# Reading a nanobody interface, one mutation at a time

The target, an anti-sigma factor antagonist from Pseudonocardiaceae: MEDFTDAVALTAREVSAGVVVVAVAGELDMATAPLVEEYVHRRLGDASRALVLDLSGVTFLGSTGINLLISLRAACEAVGAALRLVATTKVVLHPLELTDLTDHFTIVTAVSEAS

The starting binder, a nanobody (VHH): QVQLQESGGGLVQPGGSLRLSCAASGFTFRDTWMYWVRQAPEKGLEWVSTISKYGNTTYYKESVKGRFTVSRDNAKNTLYLQMNSLKPEDAAQYYCATIVELADFNPRIYRGQGTQVTVSS

The two are predicted to dock like this:
């Protein structure tokens, strides 16, 4: 990791019954998206009502990251869970607007709005 | 023509075993995550198990860990769920599910018709 892209940092917590928050900090690109995908799937079973992806710490969102978000929304739906995004920065919001995907997600500005 | 067809359900005694199969066609099976979900009468859909694209990573609902094993055979386009030590609370209609990611960025969710698992004492 010393001479590559910034490492992504991942944490998870259950904030209420069946609502799990996964926080992502760093770059969401081709190198890190598989790690985030795996981490979310690990927690998906605990998110019986909703999985909240907190993207407030994301510093880069590329096309691979956007495809991951689309895939994770569908994975949540497949298992009967809602997906909610905490997205406050232009780094996240602008790529979603440019791809016309903002309305495809439930976007909030704080974890407290997602629970 | 994405198709998923579950089979292998039936009636078993508590402590018994069943192996469910899910035959898949109409999409590139090895490119998808696969899910087992279940629904008991008058209850909502409940996640049971997840398997990664290559089958190297598996996840289970806590109540089935150690009793259920999900696997896949990508050469045969088939997903499996081995269910051991079955309990009355495992009785449900079992579905396999997947997401097919289309080039239009509009992934579609598919589930089969399900197969019934009944556990009676």
């Amino acid at each position: 990791m010393e001479d590559f892209t910034d490492a992504v940092a991942l944490t998870a917590r259950e904030v209420s019954a069946g609502v799990v928050v996964v926080a992502v900090a760093g770059e969401l690109d081709m190198a890190t998206a598989p790690l985030v995908e795996e981490y979310v799937h690990r927690r998906l079973g605990d998110a019986s009502r909703a999985l909240v992806l907190d993207l407030s710490g994301v510093t880069f969102l590329g096309s691979t990251g956007i495809n991951l978000l689309i895939s994770l929304r569908a994975a949540c739906e497949a298992v009967g869970a809602a997906l909610r995004l905490v997205a406050t920065t232009k780094v996240v919001l602008h790529p979603l607007e440019l791809t016309d995907l903002t309305d495809h997600f439930t976007i909030v500005t704080a974890v407290s709005e997602a629970s | 023509q994405v198709q998923l067809q579950e089979s292998g359900g039936g009636l078993v005694q508590p402590g018994g075993s069943l192996r469910l199969s899910c035959a898949a066609s109409g999409f590139t099976f090895r490119d998808t995550w696969m899910y087992w979900v279940r629904q008991a009468p008058e209850k909502g859909l409940e996640w049971v198990s997840t398997i990664s694209k290559y089958g190297n990573t598996t996840y289970y609902k806590e109540s089935v860990k150690g009793r259920f094993t999900v696997s896949r055979d990508n050469a045969k386009n088939t997903l499996y769920l081995q269910m051991n030590s079955l309990k009355p609370e495992d009785a449900a209609q079992y579905y396999c599910a997947t997401i097919v990611e289309l080039a239009d960025f509009n992934p579609r969710i598919y589930r089969g018709q399900g197969t019934q698992v009944t556990v009676s004492s």

The site is mostly helical. One stretch of the target presents the polar E37, E38, H41 and R42, followed by L44 and G45. Another runs from S63 past N67 and I70 to a patch of small nonpolar residues: A74, A75, A78 and V79.

All structures and binding outcomes here are computed, not measured. Numbering is sequential along each chain and follows no antibody scheme.

## 1. E101→Q

The binder's E101, in CDR3, only grazes target S71. What happens with glutamine?

Prediction: The variant scores far above the start and becomes the best design so far. Q101 and the backbone of binder F105 both hydrogen-bond to target N67, while F105 trades target I70 for target T99. A neutral amide probably suits this acidic target better than another negative charge.

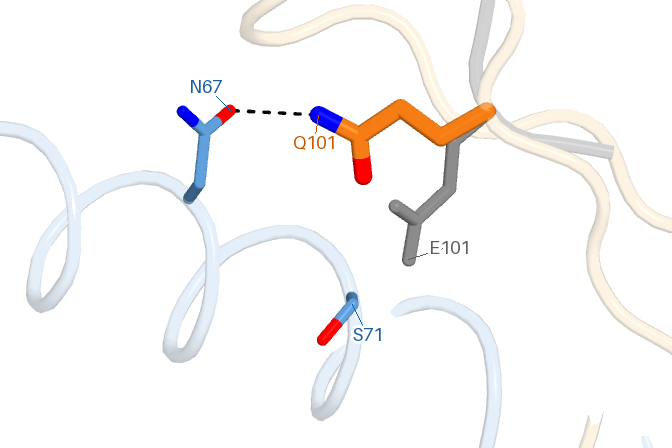
E101→Q near target N67 and S71, with the old side chain gray, the new one orange and target residues blue. Each close-up shows one of several predicted models, with close polar atoms joined by dashes; a bond that most other predictions lack is treated as absent in the text.

## 2. I99→L

In CDR3, I99 rests against target A74 and A75. How does its isomer leucine compare?

Prediction: It ranks far worse, and isoleucine stays. No reliable pose emerges, so contacts cannot explain the result.

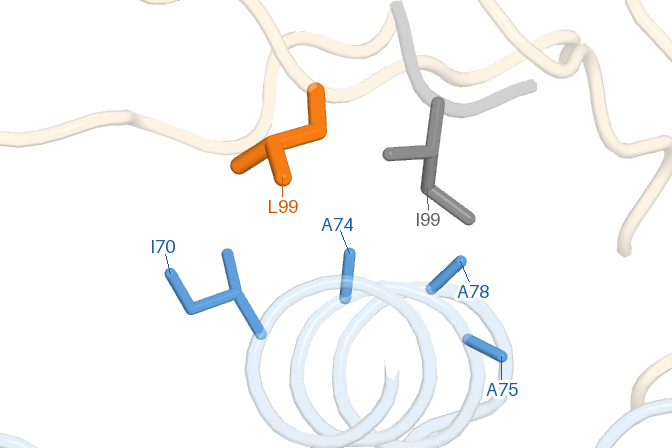
I99→L with target I70, A74, A75 and A78.

## 3. Y59→H

Y59 of CDR2 hydrogen-bonds to target E38 and lies against H41 and R42. What does a smaller ring do?

Prediction: The modelled interaction gets weaker, and the mutation is dropped. H59 retains only the R42 contact, probably lacking the reach for E38.

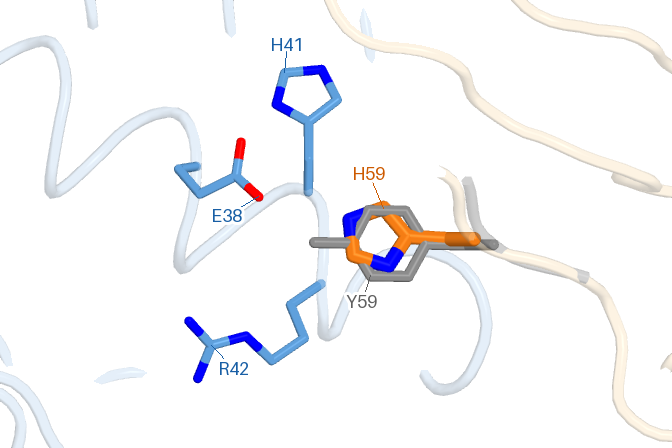
Y59→H beside target E38, H41 and R42.

## 4. Y59→T

What if threonine replaces that same tyrosine, opposite target E38, H41 and R42?

Prediction: The ranking is about unchanged, and Y59 stays. T59 also touches only R42, but binder T57 now meets target E38, which may offer compensation that the histidine variant lacks.

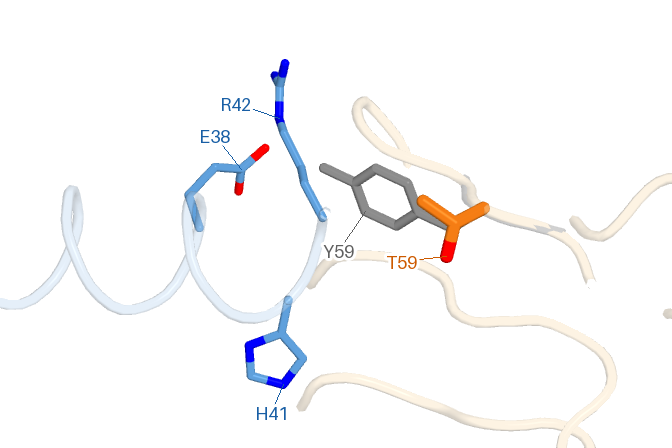
Y59→T beside target E38, H41 and R42.

## 5. F105→N

F105 of CDR3 contacts target I66, N67, T99 and L101, and its backbone bonds to N67. How does asparagine fare?

Prediction: The calculation strongly disfavors it, so F105 remains. N105 finds no lasting contact, binder Q101 loses its bond to N67, and binder W33 leaves target E37. The phenyl ring may anchor the loop on nonpolar surface.

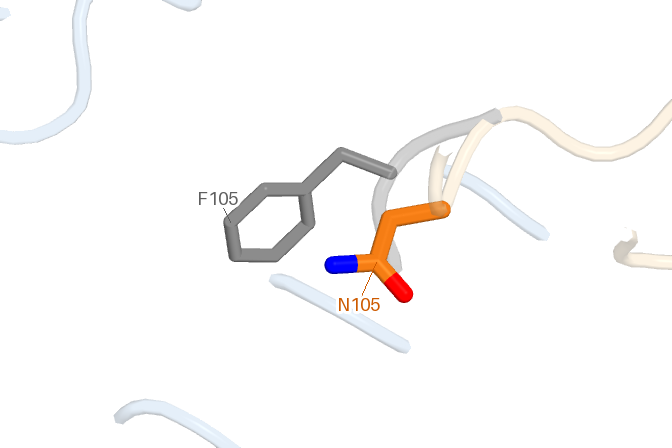
F105→N, with the old binder laid onto the new pose and no target residue near enough to draw.

## 6. I99→G

Glycine removes the binder side chain that meets target A74 and A75. What follows?

Prediction: The variant scores about level and is not adopted. G99 only brushes A74, and binder F105 loses its bond to target N67. Binder Y35, however, gains target L44, A75 and A78, perhaps offsetting these losses.

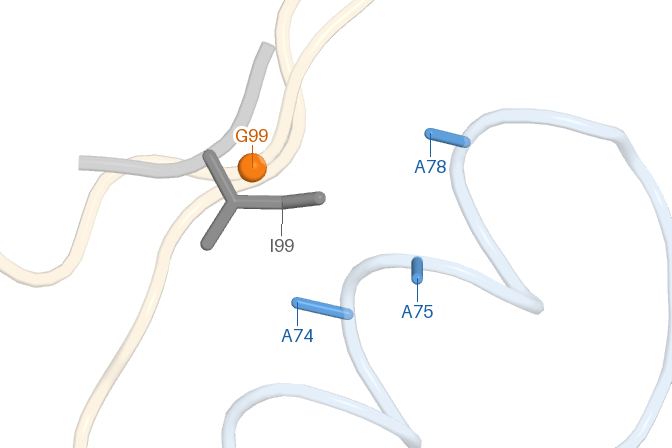
I99→G facing target A74, A75 and A78.

## 7. F105→L

The binder's F105 sits among target I66, N67, T99 and L101. What happens with leucine, another hydrophobic residue?

Prediction: This variant is predicted to bind far more weakly and is set aside. L105 makes no steady contact, and hydrogen bonds to target E38 and N67 disappear elsewhere. Hydrophobicity alone seems insufficient without the ring's size and flat shape.

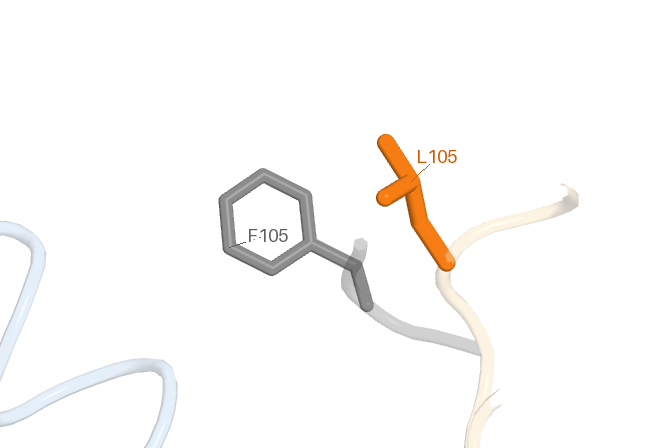
F105→L, with the old binder overlaid on the new pose and no target residue within drawing range.

## 8. I99→N

How does a polar amide do in place of binder I99, against target A74 and A75?

Prediction: It scores far below the best design so far and is dropped. N99 keeps only A74, and binder Q101 and F105 lose their bonds to target N67. Asparagine, like leucine, branches farther from the backbone than isoleucine, a shape that may fit poorly here.

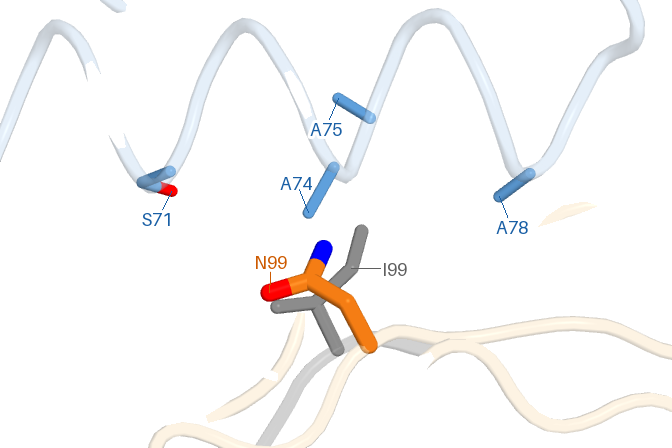
I99→N with target S71, A74, A75 and A78.

## 9. F105→D

Aspartate puts a charge where binder F105 meets target I66, N67, T99 and L101. What is the effect?

Prediction: The modelled interaction gets much weaker, and F105 stays. There is no dependable pose, but a short carboxylate is plausibly a poor match for this largely nonpolar surface.

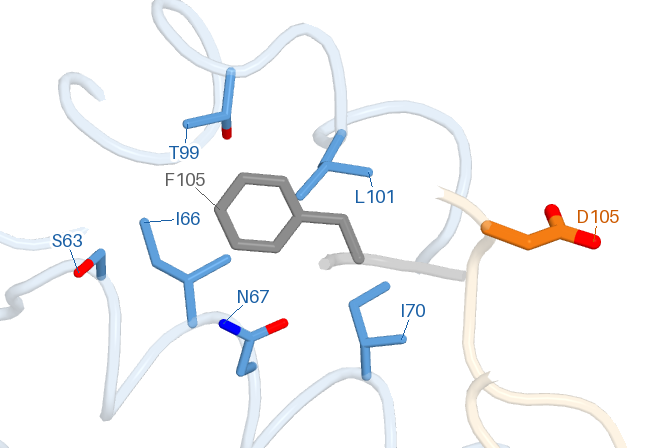
F105→D laid onto the earlier design's pose, with target S63, I66, N67, I70, T99 and L101.

## 10. W33→L

W33 of CDR1 spans target E37, E38 and H41. How does leucine compare?

Prediction: Leucine ranks far worse and is not kept. The binder cannot be placed with confidence, so a need for tryptophan's broad ring is only an inference.

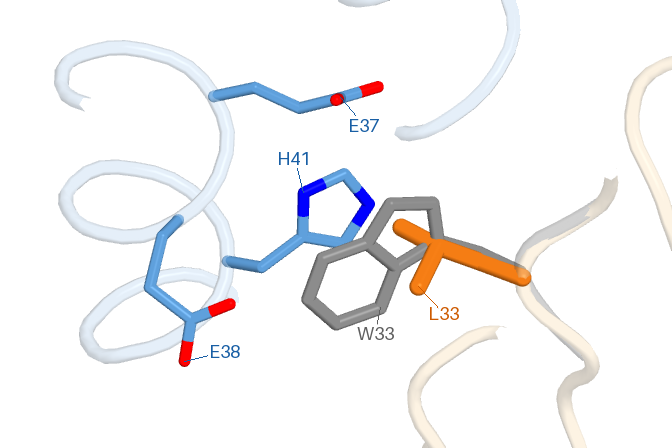
W33→L laid onto the earlier design's pose, with target E37, E38 and H41.

## 11. Y35→S

Y35, also in CDR1, hydrogen-bonds to target H41 and nestles against H41 and V79. What about serine, a hydroxyl without the ring?

Prediction: Serine is heavily disfavored by the calculation, and Y35 remains. No trustworthy pose results; serine is probably too short to fill the space beside V79.

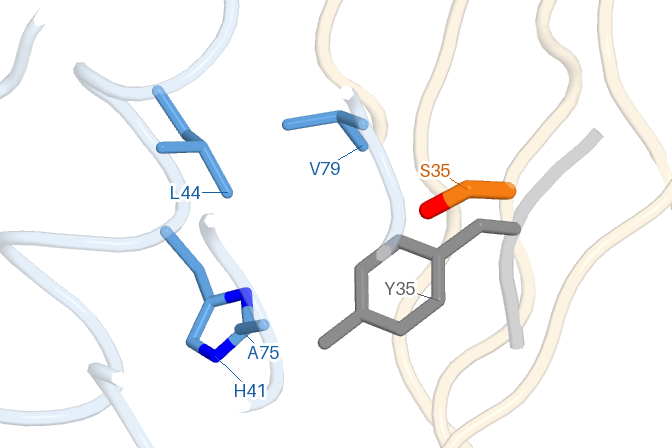
Y35→S with target H41, L44, A75 and V79.

## 12. T50→I

T50 of CDR2 scarcely reaches target H41. What does a larger, nonpolar residue do?

Prediction: Predicted binding is far weaker, so T50 stays. I50 reaches target L44, but binder V37 loses target V79, binder P107 loses target A74, and binder Y59 loses its bond to target E38. The added bulk may push neighboring contacts apart.

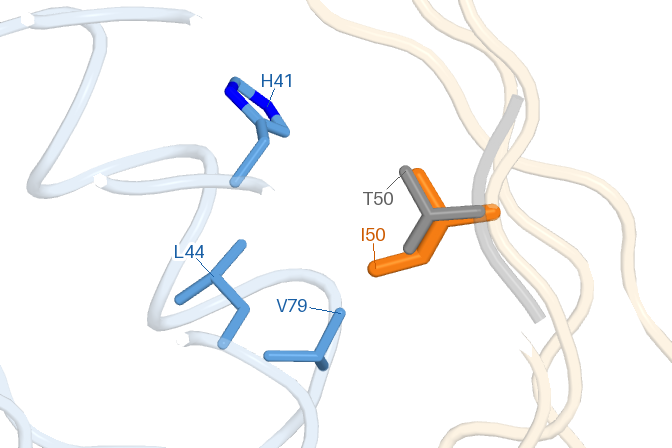
T50→I near target H41, L44 and V79.

## 13. I109→A

I109 of CDR3 lies across target A74, E77 and A78. What comes of trimming it to alanine?

Prediction: The variant ranks better and is carried forward. A109 keeps E77 and A78, binder Y35 and A97 reach target A78, and binder N106 meets target I70. A smaller residue may let the surfaces settle closer, outweighing the loss of the hydrogen bonds to target N67.

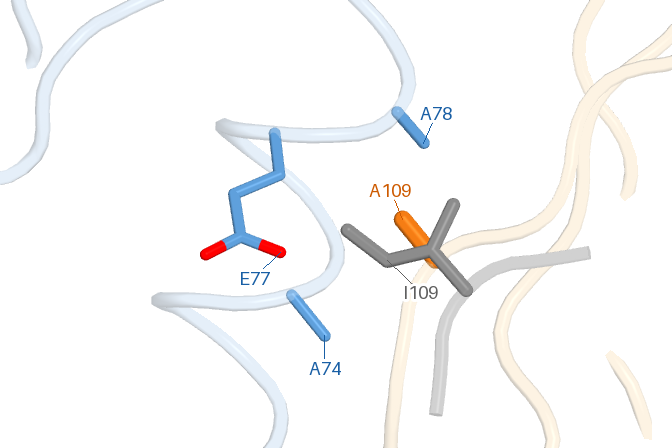
I109→A against target A74, E77 and A78.

## 14. N106→G

N106 of CDR3 now touches target I70. What happens without its side chain?

Prediction: The modelled interaction hardly changes, and N106 stays. G106 has no stable contact, while binder A109 gains target A74. The asparagine's contact appears dispensable.

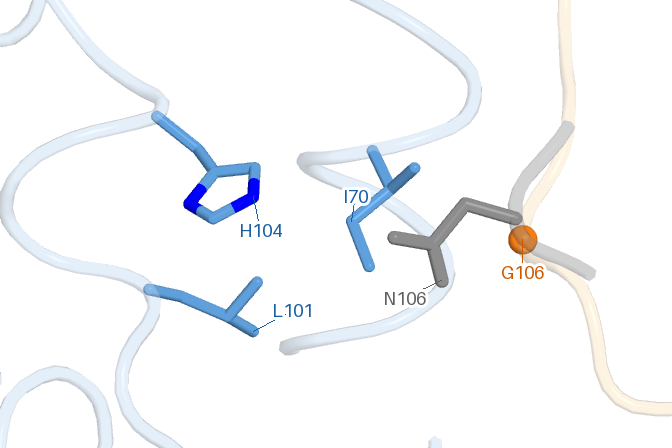
N106→G with target I70, L101 and H104.

## 15. I99→V

Binder I99 still meets target A74 and A75. How does valine, one carbon smaller, fare?

Prediction: The variant is predicted to bind more tightly and becomes the best design so far. V99 holds both alanines, binder Q101 regains its bond to target N67, and binder Y35 and F105 reach target L44 and S63, respectively. Binder W33 and N106 let go of target E37 and I70. Valine keeps isoleucine's branching near the backbone with less bulk, which likely suits a tight space.

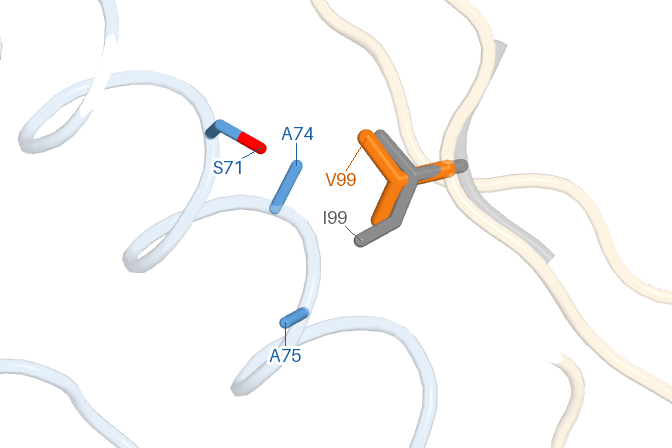
I99→V with target S71, A74 and A75.

## 16. Y35→H

Binder Y35 now bonds to target H41 and also contacts L44, A78 and V79. What does histidine do?

Prediction: The two rank about equally, and tyrosine is retained. H35 touches only V79, so the contacts do not explain the tie. Given serine's result in an earlier design, a ring may be what matters.

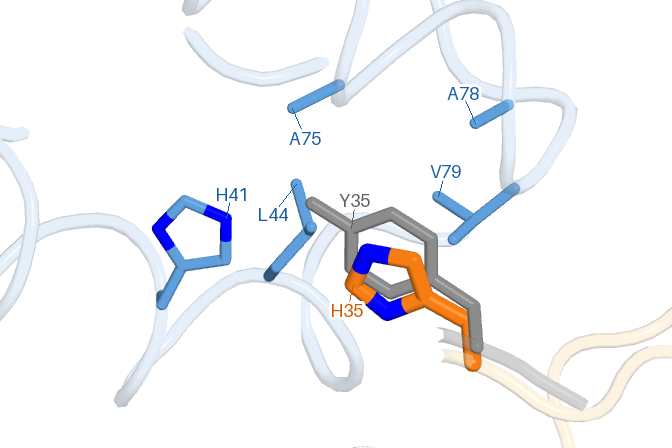
Y35→H with target H41, L44, A75, A78 and V79.

## 17. Y59→T

Binder Y59 now leans on target H41 and R42 without bonding to E38. How does threonine do in this setting?

Prediction: The calculation again shows no clear preference, and Y59 stays. T59 only skims R42, but binder T57 hydrogen-bonds to target E38 and R42, apparently compensating once more.

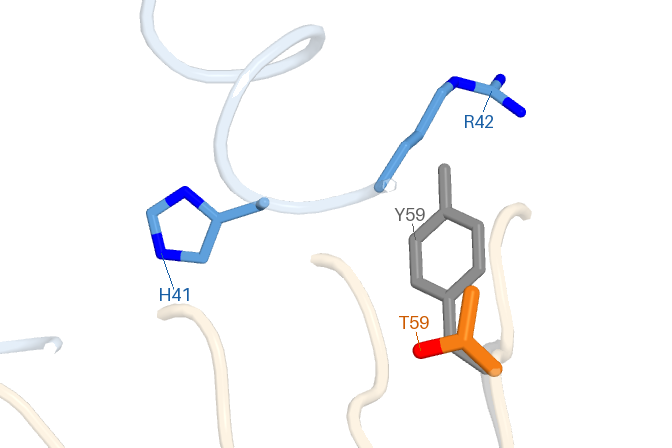
Y59→T beside target H41 and R42.

## What this target wants

The best design overall carries E101→Q, I109→A and I99→V. It ranks far better than the start, and its interface is predicted with confidence.

Its sequence: QVQLQESGGGLVQPGGSLRLSCAASGFTFRDTWMYWVRQAPEKGLEWVSTISKYGNTTYYKESVKGRFTVSRDNAKNTLYLQMNSLKPEDAAQYYCATVVQLADFNPRAYRGQGTQVTVSS

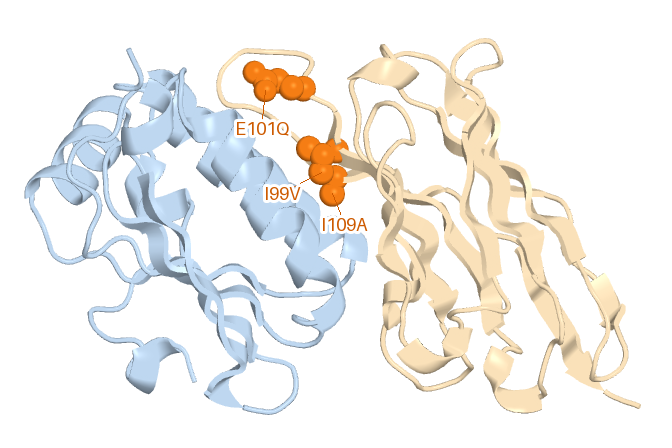
The final complex, with the target pale blue, the binder pale orange and side chains that differ from the start as orange spheres.

The predictions favor rings at three binder positions: tryptophan at 33 against target E38 and H41, tyrosine or histidine at 35 beside target V79, and phenylalanine at 105 over target I66, N67 and I70. Opposite the target's alanine-rich patch they favor compact nonpolar residues, valine at 99 and alanine at 109. Near target N67, neutral glutamine at 101 is preferred to glutamate. Binder position 59 accepts tyrosine or threonine, but histidine ranks worse.

The calculation argues against removing the rings at 33, 35 and 105, placing leucine or asparagine at 99, or enlarging binder T50 to isoleucine. The modelled interface appears to want broad aromatic anchors, with small side chains between them that let the binder sit close to the helices.